A phenylalanine on a strand near the start of the chain marks this site on molybdopterin converting factor subunit 1 from Rhodobacterales. The binder is a nanobody, numbered sequentially rather than by an antibody scheme. All structures and binding effects here are predicted from modelled complexes, not measured.

Target: MQVYYFSWVREKVGTGQEEIQTNSNTVKDLIDELSSKGENYTLAFSNLEHIKVAVDQVFVSDFNHPIKNAKEIAFFPPVTGG

Starting nanobody: QVKLQQSGGGLVQPGGSLRLSCAASESTSRMGLTGWYRQAPGNQRELVATILGEDIIEYADSVKGRFTISRDNAKNTVYLQMNNLEPGDTAVYYCNLEVHYPGGGSGDYWGQGTQVTVSS

Here is the predicted structure of the unmutated complex.
Amino acid sequence: MQVYYFSWVREKVGTGQEEIQTNSNTVKDLIDELSSKGENYTLAFSNLEHIKVAVDQVFVSDFNHPIKNAKEIAFFPPVTGG
Amino acid sequence: QVKLQQSGGGLVQPGGSLRLSCAASESTSRMGLTGWYRQAPGNQRELVATILGEDIIEYADSVKGRFTISRDNAKNTVYLQMNNLEPGDTAVYYCNLEVHYPGGGSGDYWGQGTQVTVSS
Repeated sequence: MQVYYFSWVREKVGTGQEEIQTNSNTVKDLIDELSSKGENYTLAFSNLEHIKVAVDQVFVSDFNHPIKNAKEIAFFPPVTGG
Repeated sequence: QVKLQQSGGGLVQPGGSLRLSCAASESTSRMGLTGWYRQAPGNQRELVATILGEDIIEYADSVKGRFTISRDNAKNTVYLQMNNLEPGDTAVYYCNLEVHYPGGGSGDYWGQGTQVTVSS
């Protein structure tokens, strides 16, 4: 599974992309797994209300969304209103 | 190195329309995030619209229903159609492209900005 990080998420994680081998079944499970990889990941995922997710180029609003057969996942910041 | 060339700004009356263009110097991967930002004098730069890949699109509340972001992959260009413009839309507009290439590598590129002025 290919994971992409954009903007400040990329800056905190320290890379824009990586291949992850995972048994996680949902977006939430994957975030928990990624958060445990190191301090930079813990900091990046410390406030999930500021993170948007796309699974196979489909926007996901529910982090219980399944990922078992997903090929790519992107994490990116929301557009905040003015 | 990707270079972003912006065009389409100018002076327009309230209620008018402009289309901004952000042309990339080379083809980008599907995993690219293009953002339109604006900055008025004395304010911080504000993100107003994004497109991720083909059709994952978001807008700031202040521009929803008036601005439309779109992409022409044949021209490596992202557009911002701005309708029903208001004086509060007056700013320098910047495009940003963040792209992740197959096989690794990433880029974060900015256009030089274009002035949009909305006045009667």

Each trial alters the working design, the best so far. Residues belong to the binder unless marked as the target's.

## Trial 1: position 98

Glu98 in CDR3 lies against target Phe6, hydrogen-bonds to the target's Ser7 backbone and forms a salt bridge with its Arg10. What does E98Y do?

The predicted effect is strongly negative, and no reliable binding pose emerges. Tyrosine probably fails to replace the charge pairing, and its ring may not fit.

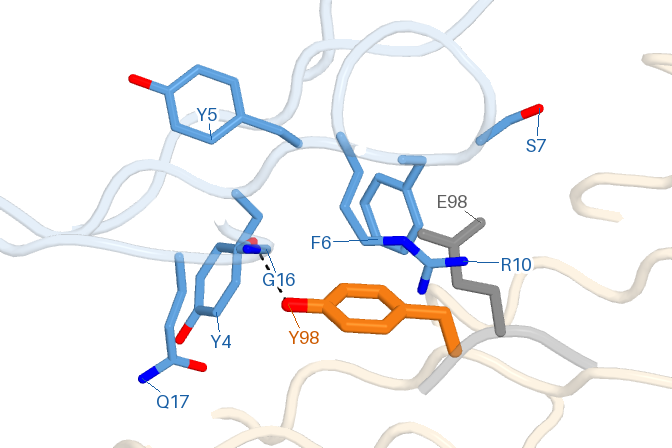
E98Y near target Phe6, Ser7 and Arg10, with the old side chain gray, the new one orange and target residues blue. These views use one predicted model apiece and draw its polar contacts as dashes; the description keeps to bonds found in a majority of the models.

## Trial 2: position 108

Asp108 in CDR3 also pairs with target Arg10. How does D108F fare?

It underperforms badly in silico, leaving the pose uncertain. The lost charge, the added bulk or both could be responsible.

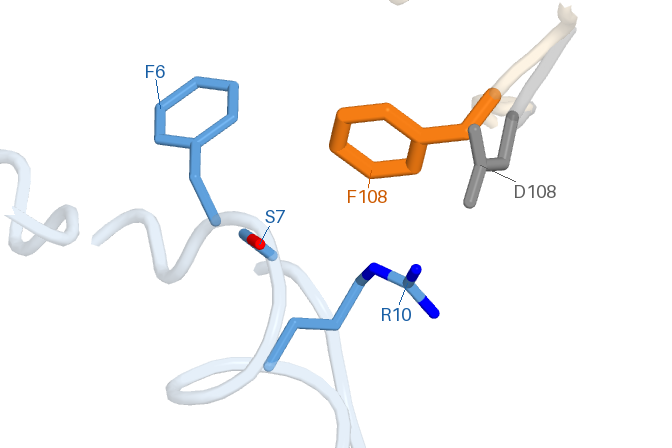
D108F, overlaid on the earlier pose, near target Phe6, Ser7 and Arg10.

## Trial 3: position 59

Tyr59 in CDR2 only grazes target Val79. What follows from Y59Q?

The modelled interface deteriorates. Glutamine makes the same faint contact, so the contacts offer no explanation.

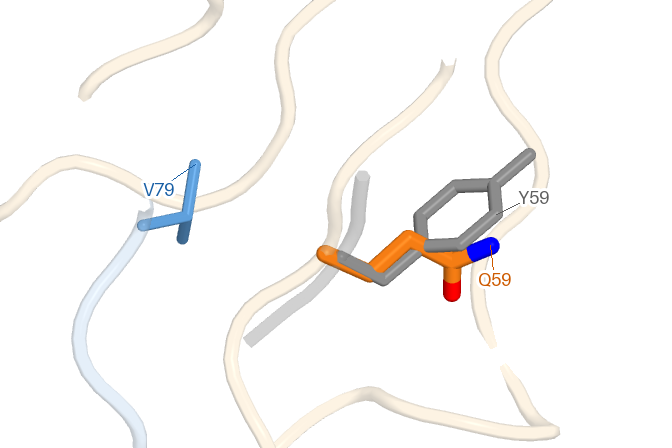
Y59Q beside target Val79.

## Trial 4: position 33

Leu33 in CDR1 rests on target Phe6. What is the effect of L33H?

The predicted effect is negative. Histidine still meets that ring, and Ile56 gains contact with target Phe76, but a polar side chain may suit this greasy spot less than leucine.

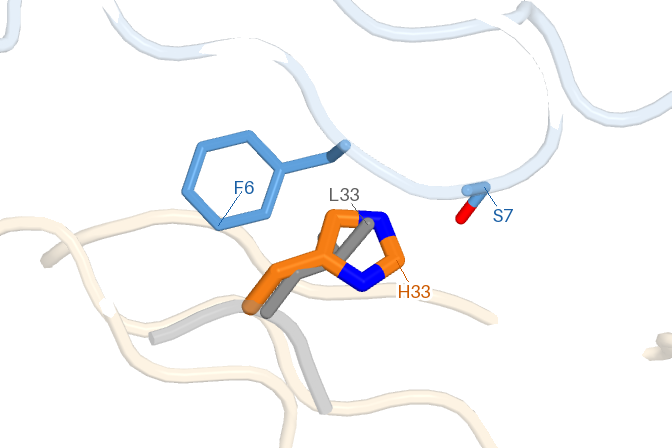
L33H beside target Phe6 and Ser7.

## Trial 5: positions 52, 59, 98 and 106

Leu52 in CDR2 touches target Phe6 and Phe76, while Glu98 pairs with target Arg10. Tyr59 skims target Val79, and Ser106 skims target Gly16 and Gln17. How does L52W + Y59K + E98Y + S106T perform?

It underperforms by a wide margin, with no dependable pose. E98Y is damaging alone and may be explanation enough.

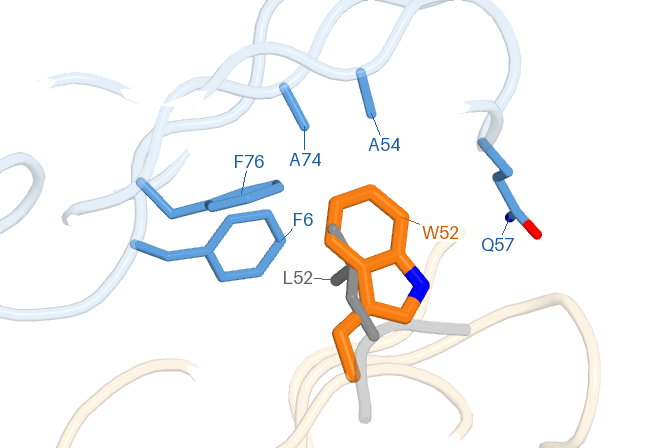
L52W among target Phe6, Ala54, Ala74 and Phe76.

## Trial 6: positions 33, 52, 98 and 106

Leu33, Leu52 and Glu98 all touch target Phe6, and Ser106 lies at the margin. What comes of L33I + L52Y + E98D + S106T?

The modelled interface deteriorates sharply, and the binder cannot be placed with confidence. Aspartate keeps the charge but may lack the reach, or tyrosine may crowd the target's rings; neither is tested alone.

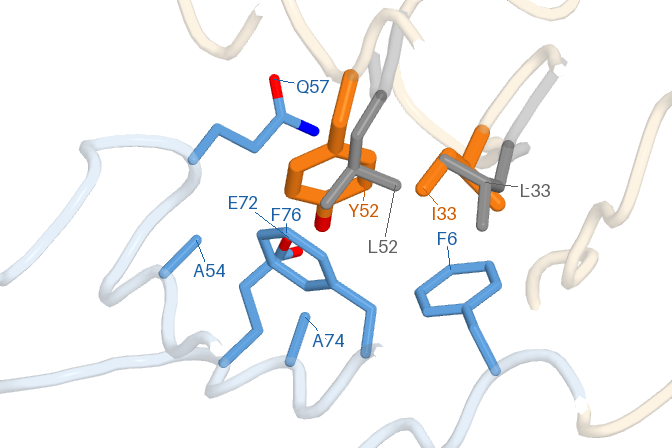
L52Y and L33I near target Phe6, Ala74 and Phe76.

## Trial 7: positions 32 and 101

Gly32 in CDR1 brushes target Phe6, and the backbone of Tyr101 in CDR3 hydrogen-bonds to target Gln17. What does G32T + Y101W bring?

The pair outperforms in silico and joins the working design. Both contacts persist, and Glu98 adds a hydrogen bond to the target's Ser7 side chain. The swaps may settle the loops, though their shares cannot be separated.

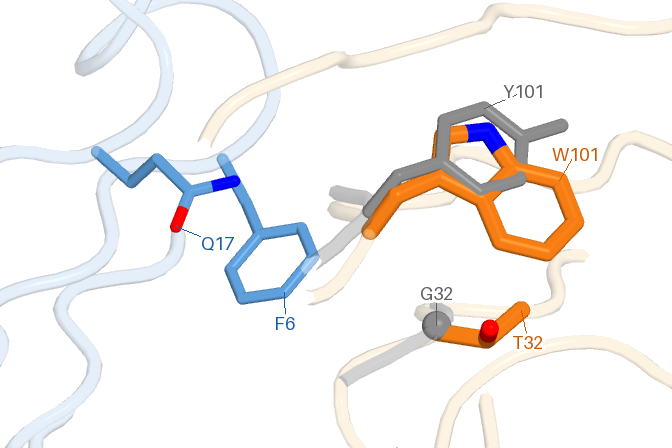
Y101W and G32T with target Phe6 and Gln17.

## Trial 8: positions 56 and 105

Ile56 in CDR2 lies across target Gln57, Val58 and Phe59, and the Gly105 backbone bonds to target Gln17. How does I56F + G105L compare?

The predicted effect is strongly negative. Phe56 touches target Phe59 and Phe76 but leaves target Gln57 and Val58, while Leu105 keeps the backbone bond. Glu58 gains a bond to the target's Val79 backbone and loses contact with its Lys52. The ring may displace CDR2, but Leu105 could also contribute.

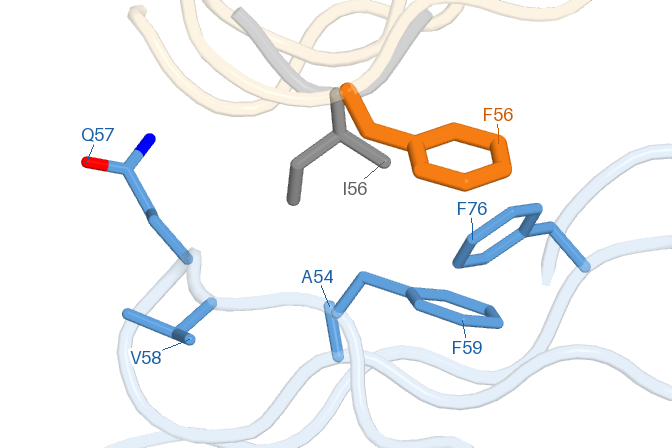
I56F near target Gln57, Val58, Phe59 and Phe76.

## Trial 9: position 98

Glu98 now bonds to both backbone and side chain of target Ser7, besides pairing with target Arg10. What happens with E98M?

The modelled interface deteriorates greatly. Methionine rests against target Phe6 and Ser7, but the hydrogen bonds and salt bridge vanish. Since it is close to glutamate in size, the missing carboxylate is the likely cause.

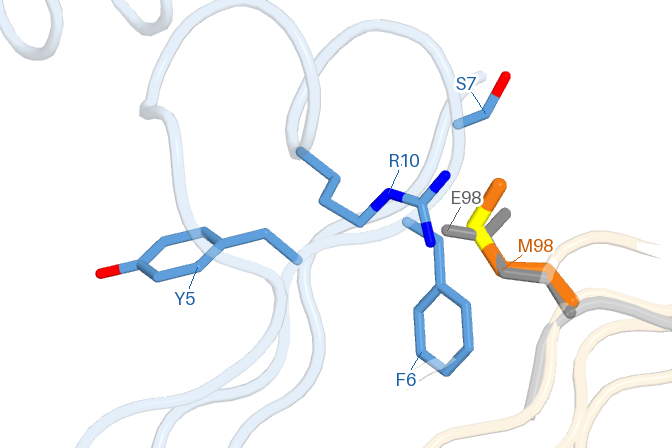
E98M beside target Phe6, Ser7 and Arg10.

## Trial 10: position 100

His100 in CDR3 touches target Tyr4, Phe6 and Gly16, and hydrogen-bonds to the backbone of target Tyr5 and Gly16. How does H100M fare?

The predicted effect is positive, and the swap is kept. Methionine retains the packing without the hydrogen bonds, while Met31 loses contact with target Glu72. A flexible, nonpolar chain probably fits these aromatic neighbours well enough to outweigh the lost bonds.

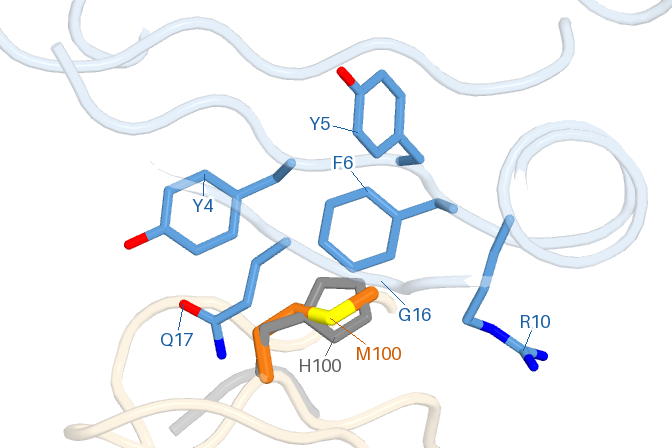
H100M among target Tyr4, Tyr5, Phe6 and Gly16.

## Trial 11: positions 30, 57, 58 and 105

Arg30 forms a salt bridge with target Glu72, and Ile57 has no lasting contact. Glu58 leans on target Val79, and Gly105 bonds to target Gln17. What does R30N + I57T + E58D + G105T do?

The modelled interface improves, and all four swaps carry forward. Asp58 keeps its packing, pairs with target Lys52 and bonds to the target's Val79 backbone. Asn30 gives up the salt bridge and skims target Gln57, Thr57 stays clear, Thr105 keeps the backbone bond, and Ile56 regains target Val58. The shorter acid at 58 is a plausible contributor, but no variant isolates it.

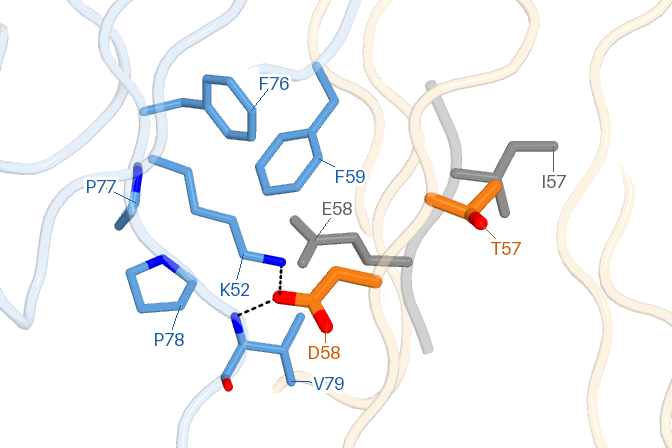
E58D and I57T near target Lys52, Pro78 and Val79.

## Trial 12: positions 55 and 100

Asp55 grazes target Gln57, and Met100 lies against target Tyr4, Phe6 and Gly16. What is the result of D55S + M100N?

The variant underperforms in silico. Ser55 remains marginal, and Asn100 bonds to the target's Gly16 backbone, but it and Met31 both lose target Phe6. Gains elsewhere, including a salt bridge from Asp108 to target Arg10, apparently do not make up for uncovering that ring.

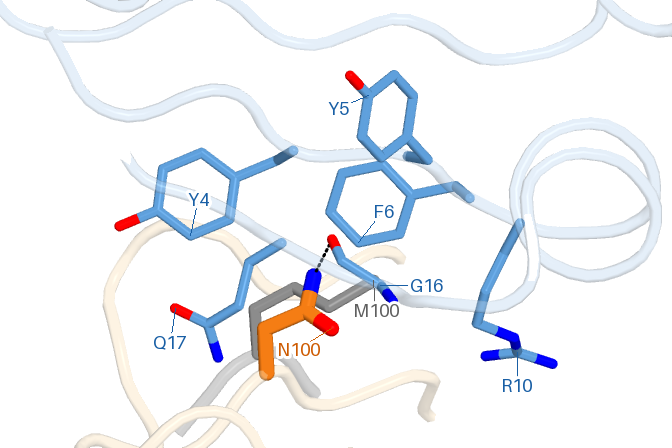
M100N among target Tyr4, Phe6 and Gly16.

## Trial 13: positions 50, 58, 59 and 98

Thr50, Asp58 and, faintly, Tyr59 touch target Val79, while Asp58 and Glu98 pair with target Lys52 and Arg10 respectively. How does T50L + D58M + Y59W + E98T perform?

The predicted effect is heavily negative, with no trustworthy pose. Removing both acids is a likely cause, though the added bulk may also matter.

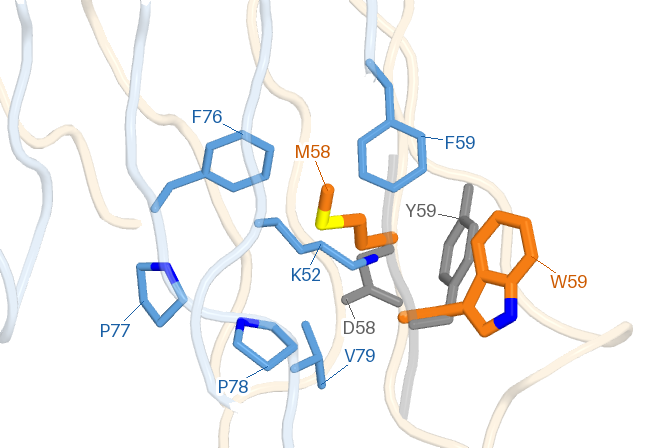
D58M and Y59W, overlaid on the earlier pose, near target Lys52 and Val79.

## Trial 14: positions 32 and 52

Thr32 brushes target Phe6, and Leu52 meets target Phe6 and Phe76. What follows from T32V + L52I?

The modelled interface deteriorates. The contacts are unchanged and leave the result unexplained; isoleucine's different branching or the loss of threonine's hydroxyl might matter.

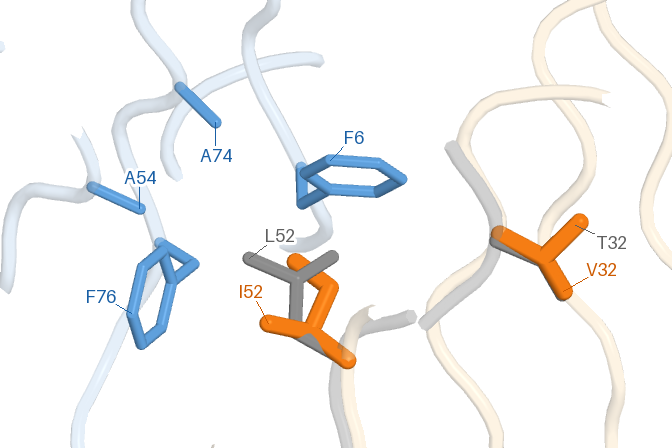
L52I and T32V near target Phe6 and Phe76.

## Trial 15: positions 30 and 33

Asn30 skims target Gln57, and Leu33 rests on target Phe6. How does N30L + L33I compare?

It underperforms in silico, even though Ile33 reaches target Phe76 as well as Phe6. Leu30 stays at the fringe. The cost could lie in an exposed greasy side chain at 30 or a poorer shape at 33.

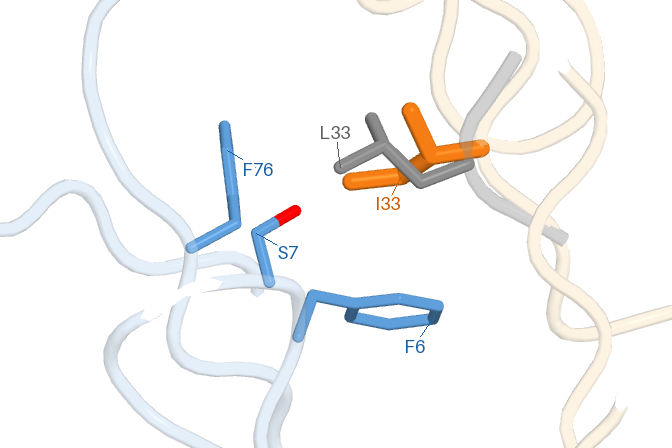
L33I beside target Phe6, Ser7 and Phe76.

## Trial 16: positions 33, 50, 56 and 108

Leu33 touches target Phe6, Thr50 touches target Val79, and Ile56 spans target Gln57, Val58, Phe59 and Phe76. Asp108 now only grazes target Arg10. What comes of L33Y + T50L + I56V + D108N?

The predicted loss is large. Tyr33 and Leu50 both reach target Phe76, Val56 loses it and target Val58, and Asn108 stays marginal. Despite extra packing elsewhere, Asp58 loses its salt bridge and Glu98 its bond to the target's Ser7 side chain. Added bulk may push these polar partners apart.

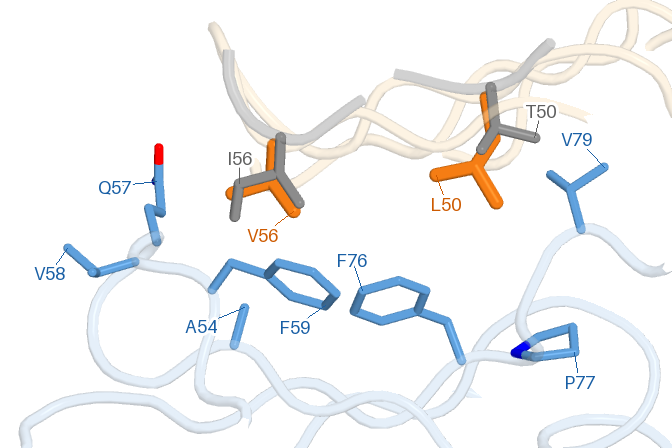
I56V and T50L near target Val58, Phe59, Phe76 and Val79.

## Trial 17: positions 33 and 52

Leu33 and Leu52 both lie on target Phe6, and Leu52 also meets target Phe76. What does L33K + L52R do?

The variant underperforms severely in silico and finds no convincing pose. Burying positive charges against a nonpolar patch is probably costly.

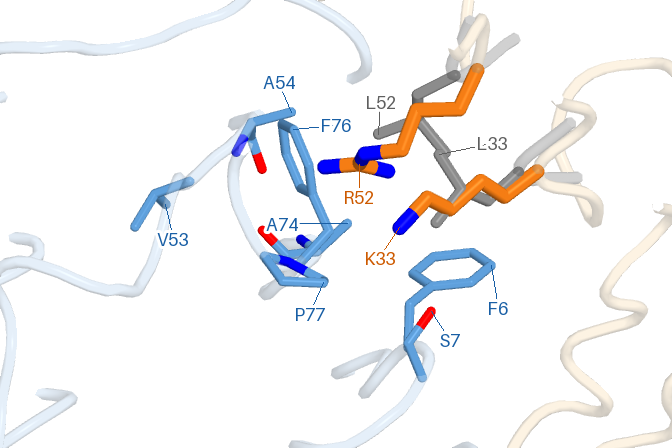
L52R and L33K, overlaid on the earlier pose, near target Phe6 and Phe76.

## Trial 18: positions 50 and 58

Thr50 rests on target Val79, while Asp58 bonds to that residue's backbone and pairs with target Lys52. How does T50L + D58Y fare?

The modelled interface deteriorates markedly. Tyr58 lies against target Pro78 and Val79 without either polar link, and Leu50 merely brushes target Pro77. Asp108 regains its salt bridge with target Arg10, which apparently cannot offset these losses.

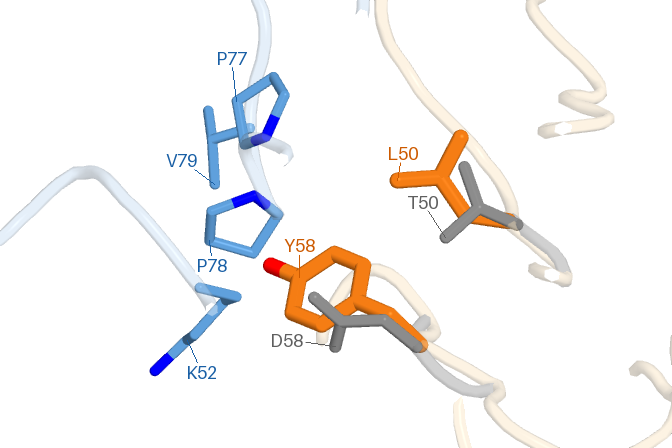
D58Y and T50L near target Lys52, Pro77, Pro78 and Val79.

## What the target asks of a binder

The best design comes from trial 11 and carries R30N + G32T + I57T + E58D + H100M + Y101W + G105T. It far outperforms the start in silico, with a confidently modelled interface.

Final nanobody: QVKLQQSGGGLVQPGGSLRLSCAASESTSNMTLTGWYRQAPGNQRELVATILGEDITDYADSVKGRFTISRDNAKNTVYLQMNNLEPGDTAVYYCNLEVMWPGGTSGDYWGQGTQVTVSS

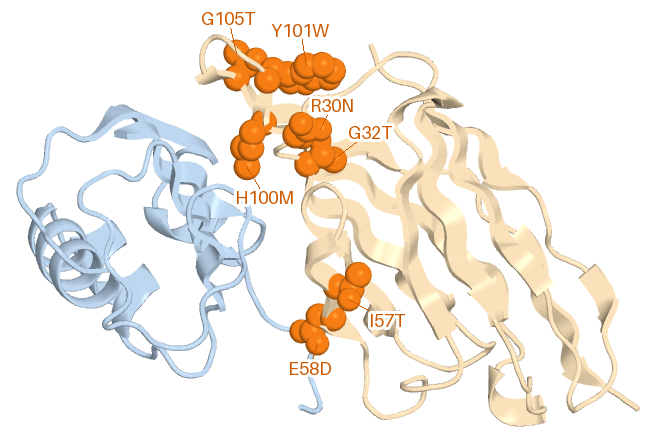
The final complex, with the target pale blue, the binder pale orange and side chains that differ from the start as orange spheres.

The predictions favor medium-sized nonpolar side chains over the target's aromatic patch. Met31, Leu33, Leu52 and Met100 surround target Phe6, while Ile56 covers target Phe76 and the stretch from Gln57 to Phe59. Framework Leu47 and the small Thr50 rest on target Val79.

Beside this patch, they favor acids: Glu98 for target Ser7 and Arg10, where the evidence is firmest, and Asp58 for target Lys52 and the Val79 backbone. Trp101 and Thr105 hold target Gln17 through their backbones, so their side-chain needs are less clear. Tyr59 and Asp108 seem worth keeping despite their light final contact.

The predictions argue against removing the acids, placing polar or charged groups at 33 and 52, and adding bulk at 50, 52 or 56, though much of this rests on combined swaps. Extra contacts alone are a poor guide: the modelled interface does best when close packing on target Phe6 leaves the neighbouring salt bridges from Glu98 and Asp58 intact.